# Shaping a nanobody against the exodeoxyribonuclease 7 small subunit

The target, the small subunit of bacterial exodeoxyribonuclease 7: MKKNPVDIESMTYEQAYAELEQVVAALEGDQSALEESLALFERGQALARRCALLLDQAELRVRQLRVELGTLETGEED

The starting nanobody: QVQLQESGGGLVQAGESLRLSCAASGGTSSVLTMGWFRQAPGKEREFVASITVIFGVTYAMDFVKGRFTISRDNSKNTLYLQMNSLKPEDTAVYYCAAKNTFSPRPSTEESLYWGQGTQVTVSS

Folding the sequences together gives this model.
């Protein structure tokens, strides 16, 4: 058994982005049956959501680091 | 070439709402990401929110979450930004942006198509 796709929830941003580009290319190829096109669309949505989630998590981590550095330096302008 | 035209800016009081529109034309079938940026006086242009054109997935910065909602009308090729609970610090020129590739958090260093901007001023 060797054909299981990588689970989206385990993908890195780069992995999800790369597969999303492949999904977009397949949708633009205009050769799929309706059911195949719906499956590609659904997977593309899930991949896009994965990318957005990972960006959200990265932004939170950056904000937490800035607070820790700001606390040490005490230079808050607000 | 993709052309973007913003509208809906103006002067409002703190706590009020505005809805910005961005009409897209020319070459729009290749656009995969649309979004809003803003530039306050004396500051760099900053990303606000984006939407994937095909999938409808949105991403927004924390400083506007819960207050601003990005959406798109596919039939009109029009992007919207609903801005609620406006604060004086939201005062800026708001720019519509588009990109032919997927880019959920685009930066000003990328090759983006830009509108001319619409001024939003929030008085205290």
């Amino acid at each position: 058994m060797k054909k299981n796709p990588v689970d989206i929830e385990s993908m890195t941003y780069e992995q999800a982005y790369a597969e999303l580009e492949q999904v977009v290319a397949a949708l633009e190829g205009d050769q799929s049956a309706l059911e195949e096109s719906l499956a590609l669309f659904e997977r593309g949505q899930a991949l896009a959501r994965r990318c957005a989630l990972l960006l959200d998590q990265a932004e939170l981590r950056v904000r937490q680091l800035r607070v820790e550095l700001g606390t040490l330096e005490t230079g808050e302008e607000d | 070439q993709v052309q973007l035209q913003e509208s809906g800016g103006g002067l409002v009081q703190a706590g009020e709402s505005l809805r910005l529109s961005c009409a897209a034309s020319g070459g729009t079938s290749s656009v995969l990401t649309m979004g809003w940026f803003r530039q306050a006086p004396g500051k760099e242009r900053e990303f606000v929110a984006s939407i994937t054109v095909i999938f409808g997935v949105t991403y927004a910065m924390d400083f506007v979450k819960g207050r601003f909602t990005i959406s798109r009308d596919n039939s009109k090729n029009t992007l919207y930004l609903q801005m609620n609970s406006l604060k004086p610090e939201d005062t800026a020129v708001y720019y519509c942006a588009a990109k032919n590739t997927f880019s959920p958090r685009p930066s000003t260093e990328e090759s983006l198509y830009w509108g001319q901007g619409t001024q939003v001023t929030v008085s205290s």

The site is a helical surface with hydrophobic patches and charged edges. Initially, the nanobody's Phe55, in CDR2, nestles among target Leu20, Val24, Leu27, Phe41, Gly44 and Gln45, with a backbone hydrogen bond to Gln45. CDR3 covers the area around target Tyr13, Tyr17 and Leu55, while framework residues pair with target Asp56 and Arg63.

Numbering runs sequentially along each chain, without an antibody scheme. All structures and binding changes here come from computational prediction, and none is measured.

## CDR1 and the start of CDR3

What does Leu32Arg + Thr101Ser do to the starting design? It ranks higher and becomes the running best. In CDR1, position 32 trades a hydrophobic contact with target Val24 for a salt bridge to Glu28, a plausible source of the gain. But binder Ser101 also grazes target Tyr17 and nearby packing shifts, so neither mutation can take sole credit.

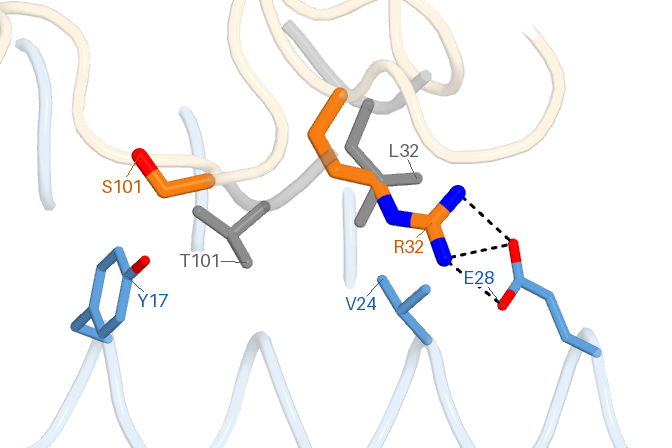
Leu32Arg + Thr101Ser, with old side chains in gray, new ones in orange, and target Tyr17, Val24 and Glu28 in blue. Only one of the repeated predictions is pictured each time, with dashes for its possible hydrogen bonds; the text counts only contacts that most of the models share.

## CDR2 and CDR3 against the helices

How does Val57Trp + Ser103Leu fare? It brings a large predicted loss. Binder Val57 rests against target Gln45, Ala48 and Arg49, and binder Ser103 skims target Tyr13 and Tyr17. The variant cannot be placed reliably, perhaps because there is too little room for the added bulk.

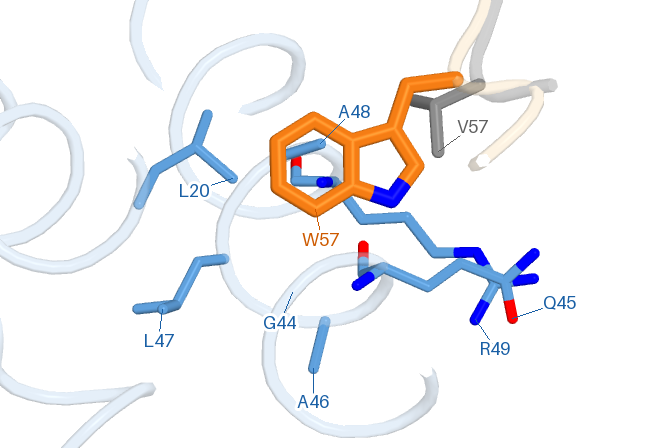
Val57Trp laid onto the earlier pose, near target Gln45, Ala48 and Arg49.

What about Phe55Met + Pro104Ala? This is expected to be a much weaker binder, and its position on the target is uncertain. Flexible methionine replaces the ring in the hydrophobic patch, while alanine offers less surface where binder Pro104 meets target Tyr13, Cys51, Ala52 and Leu55. Either could matter.

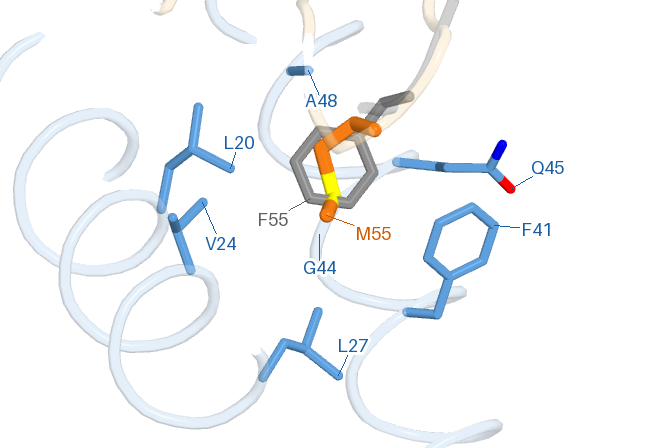
Phe55Met among target Leu20, Val24, Leu27 and Phe41.

## Around target Val24 and Glu28

Where does Arg32Gln + Ser101Trp land? It ranks lower than the running best. The tryptophan gains hydrogen bonds to target Tyr17 and Glu21, but neutral glutamine reduces the salt bridge with target Glu28 to a hydrogen bond. Binder Arg105 also loses its bridge to target Glu59, suggesting that the new contacts cannot repay the lost charge pairing.

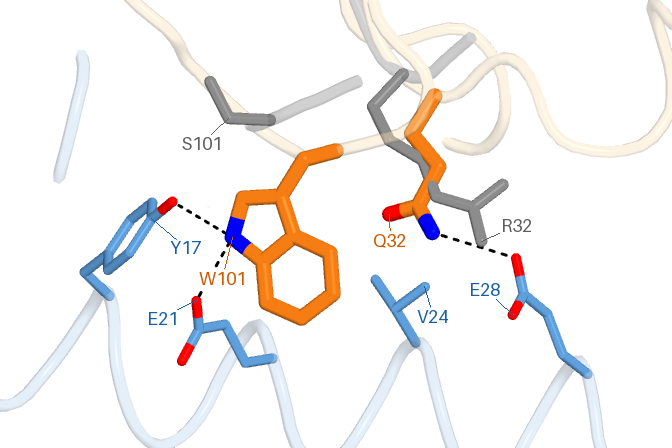
Arg32Gln + Ser101Trp beside target Tyr17, Glu21 and Glu28.

What comes of Ile54Leu + Pro106Met? The pair is expected to help, and both mutations join the running best. In CDR2, Ile54 leans on target Val24, whereas Leu54 reaches target Phe41. Binder position 106 makes no lasting contact before or after, so leucine's different branching is the likelier explanation, though this step does not isolate it.

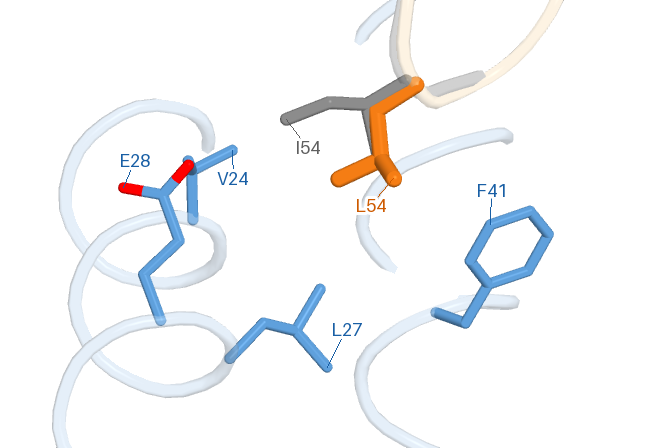
Ile54Leu near target Val24, Leu27 and Phe41.

## The patches around target Phe41 and Tyr17

How does Phe55Ile + Tyr59Leu compare? It ranks far lower, with no dependable binding arrangement. Binder Tyr59 lies across target Ala52, Leu55 and Asp56, so this step removes interface rings at both positions. The replacements are hydrophobic, which hints that size and shape count too.

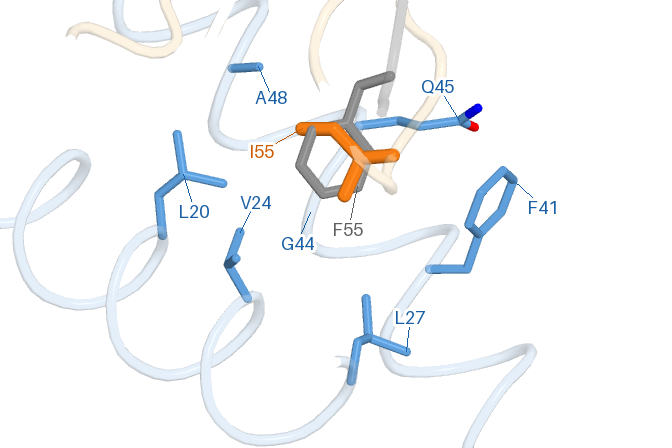
Phe55Ile amid target Leu20, Val24, Phe41 and Gln45.

What happens with Ser101Leu + Pro104Leu? Together they are predicted to be very damaging. Binder position 101 loses its light touch on target Tyr17, and binder Leu104 keeps target Cys51 and Ala52 but gives up Tyr13 and Leu55. Binder Leu54 also leaves target Phe41, so the disturbance appears to spread beyond CDR3.

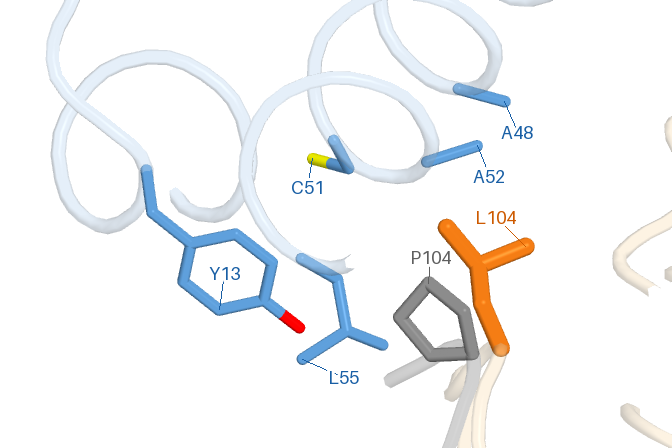
Pro104Leu beside target Tyr13, Cys51, Ala52 and Leu55.

And Phe55Asn + Ser101Trp? The predicted loss is large, and no trustworthy complex emerges. Small, polar asparagine is a poor match for target Leu20, Val24 and Leu27. Since an earlier Trp101 variant stays docked, suspicion falls mainly on the missing phenylalanine.

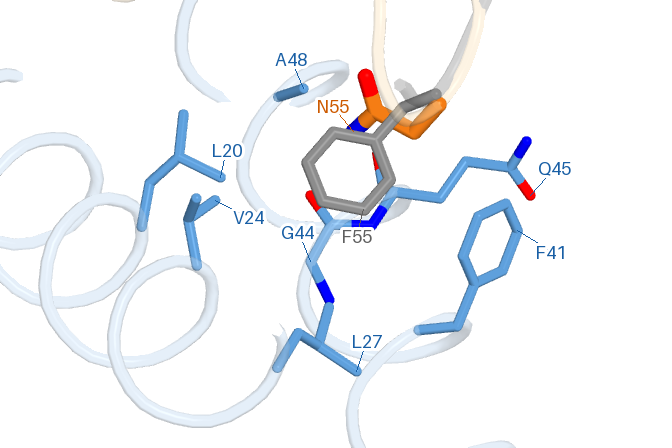
Phe55Asn superimposed on the earlier pose, with target Leu20, Val24, Leu27 and Phe41.

What is the effect of Leu54Phe + Phe102Glu? It is expected to hurt badly, leaving the binding mode unresolved. Binder Phe102 sits against target Tyr17, Leu20, Glu21 and Val24, where glutamate would put a negative charge beside both hydrophobic groups and another acid. The larger ring at binder position 54 may add crowding.

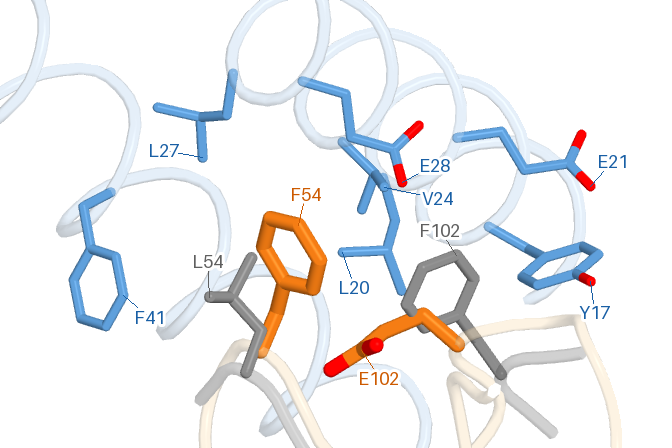
Leu54Phe + Phe102Glu with target Tyr17, Leu20, Glu21 and Phe41.

How about Phe55Ile + Ser101Phe? This variant ranks far below the running best and has no clear placement. A new ring near target Tyr17 apparently cannot replace the one taken from beside target Phe41, and it may carry its own cost.

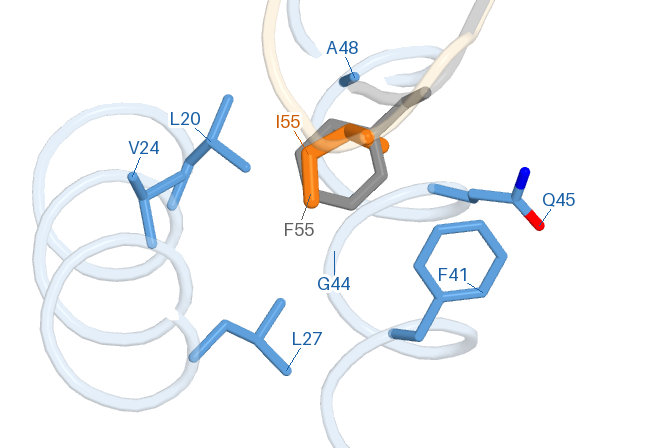
Phe55Ile facing target Leu27, Phe41, Gly44 and Gln45.

## Near target Ala48 and Tyr13

Does Ser29Ile + Thr52Leu change the picture? It is predicted to be tolerated, ranking about the same, and is not carried forward. Binder position 29 loses a faint contact with target Glu28, while binder Leu52 brushes target Leu20 as well as Ala48. Binder Leu54 shifts from target Phe41 to Val24. Extra hydrophobic surface seems to buy little at these margins.

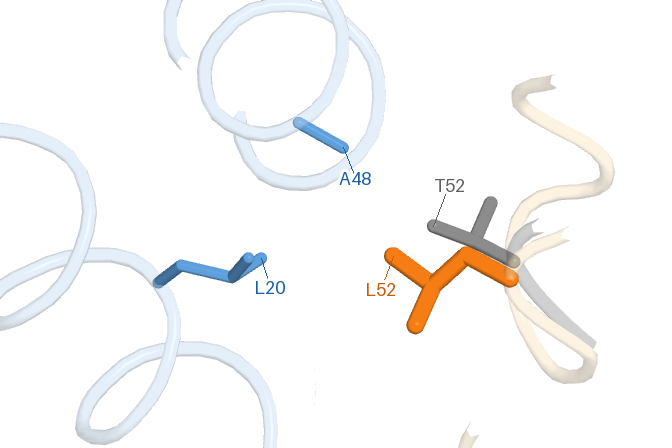
Thr52Leu next to target Leu20 and Ala48.

What follows from Val57Ala + Pro104Gly? A much weaker binder is expected, with no credible docked structure. Alanine would cover less of target Ala48 and Arg49. Glycine removes proline's contact surface around target Ala52 and may also loosen CDR3.

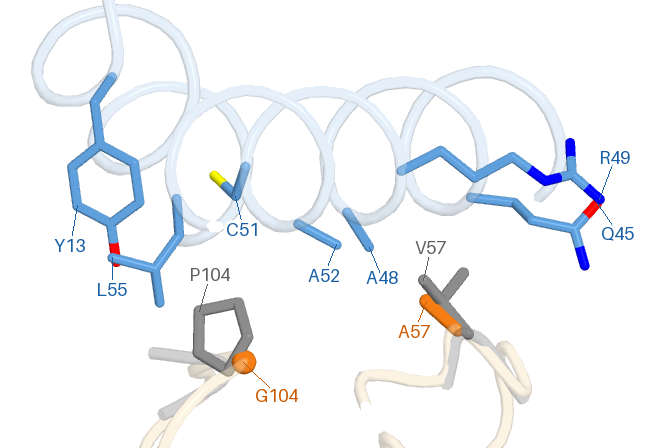
Val57Ala + Pro104Gly overlaid on the earlier pose, near target Tyr13, Ala48, Arg49 and Ala52.

How does Ser29Thr + Ser103Thr rank? Lower than the running best. Each mutation adds a methyl group, yet the same glancing contacts remain: binder position 29 with target Glu28, and binder position 103 with target Tyr13 and Tyr17. The contacts do not explain this loss.

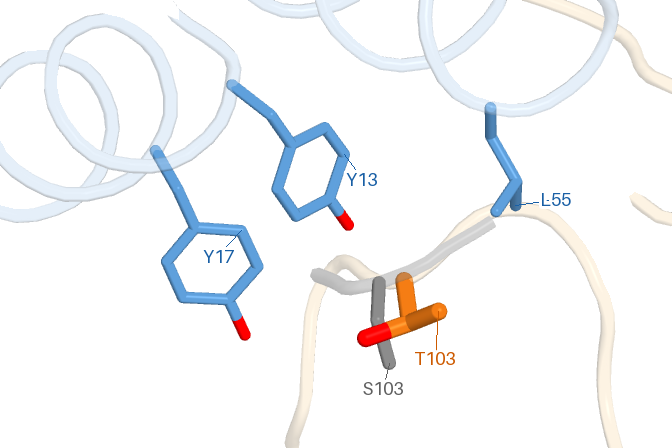
Ser103Thr beside target Tyr13, Tyr17 and Leu55.

## Either side of target Leu20 and Val24

What does Phe55Tyr + Phe102Met bring? A large predicted loss, with the nanobody's placement in doubt. Tyrosine keeps the ring but adds a hydroxyl that may not fit near target Phe41 and Gly44. Methionine simultaneously removes the ring beside target Tyr17, so the cause is ambiguous.

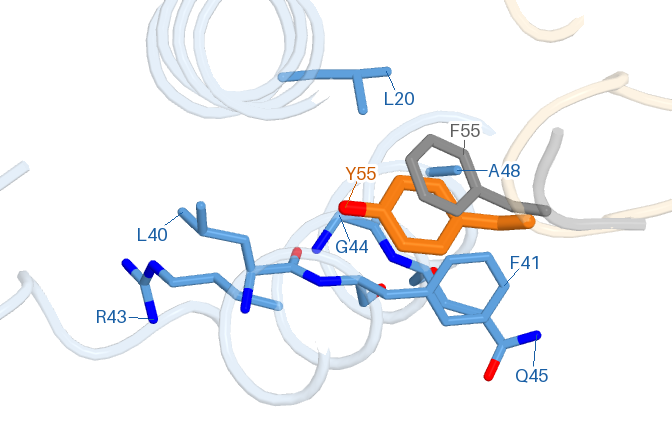
Phe55Tyr laid onto the earlier pose, among target Leu20, Phe41, Gly44 and Gln45.

Where does Leu54Phe + Phe55Ile come out? It is predicted to be severely damaging, and no convincing pose is found. The mutations effectively move the ring one position along CDR2, where it probably cannot fill the same space between target Leu20 and Phe41.

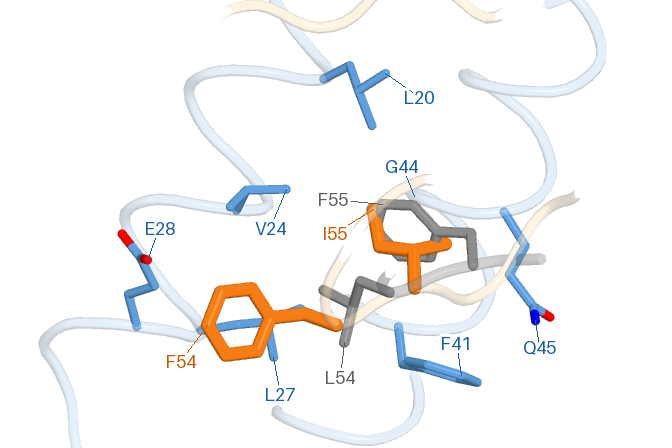
Leu54Phe + Phe55Ile with target Leu20, Val24, Leu27 and Phe41.

And what of Phe102Leu + Pro104Leu? This is a predicted gain and becomes the running best. Binder Leu102 preserves the backbone hydrogen bond to target Tyr17 and the contacts with Tyr17, Leu20, Glu21 and Val24. Binder Leu104 retains only target Ala52, which binder Tyr59 releases, and binder Ser103 settles against target Tyr17. Pro104Leu ranks far lower when paired with Ser101Leu, so its partner matters. Perhaps the smaller residue at 102 lets the loop accommodate it.

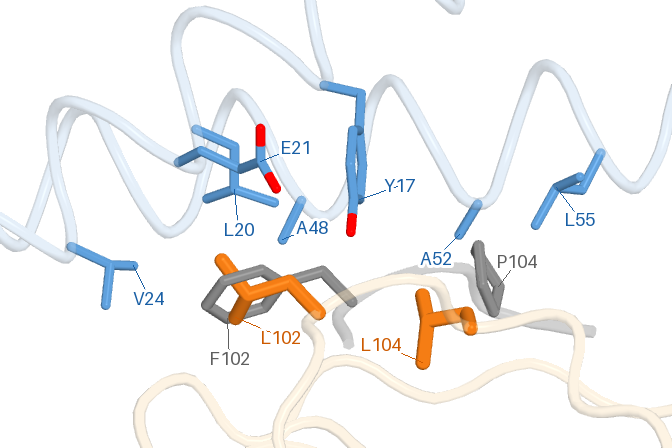
Phe102Leu + Pro104Leu against target Tyr17, Leu20, Val24 and Ala52.

## The whole interface

The best design overall carries Leu32Arg + Ile54Leu + Thr101Ser + Phe102Leu + Pro104Leu + Pro106Met. It ranks far above the start, and its interface is modelled with confidence.

Its sequence: QVQLQESGGGLVQAGESLRLSCAASGGTSSVRTMGWFRQAPGKEREFVASITVLFGVTYAMDFVKGRFTISRDNSKNTLYLQMNSLKPEDTAVYYCAAKNSLSLRMSTEESLYWGQGTQVTVSS

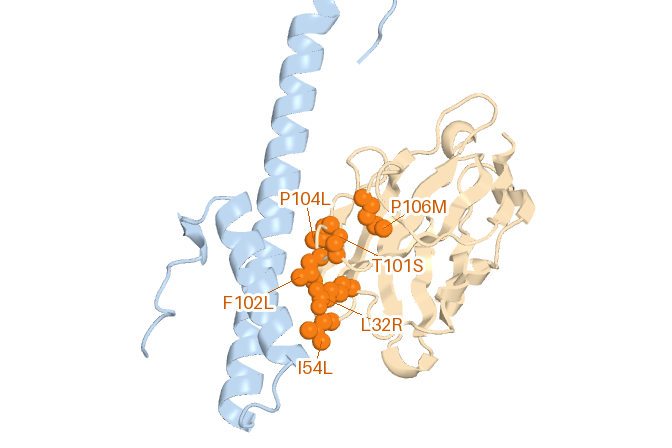
The final complex, with the target in pale blue, the binder in pale orange and side chains that differ from the start as orange spheres.

The predictions favor phenylalanine at binder position 55, in the patch framed by target Leu20, Val24, Leu27 and Phe41. Every variant replacing it ranks far lower, although each also carries a second mutation. Around it, the favored CDR2 places Leu54 on target Phe41, compact Val57 on target Ala48 and Arg49, and Tyr59 on target Leu55 and Asp56.

In CDR3, they favor hydrophobic residues at 102 and 104, with paired leucines ranking best, and small serines at 101 and 103. The loop holds target Tyr17 through backbone hydrogen bonds from 102 and 103. At the edges, the best design matches charges: binder Arg32, Lys65, Arg105 and Asp62 pair with target Glu28, Asp56, Glu59 and Arg63, respectively.

As far as paired mutations can show, the predictions argue against removing the binder's positive charge at 32, putting an acid at 102, enlarging 101 or 103, shrinking 104, or markedly resizing 57. They most consistently favor leaving Phe55 in place.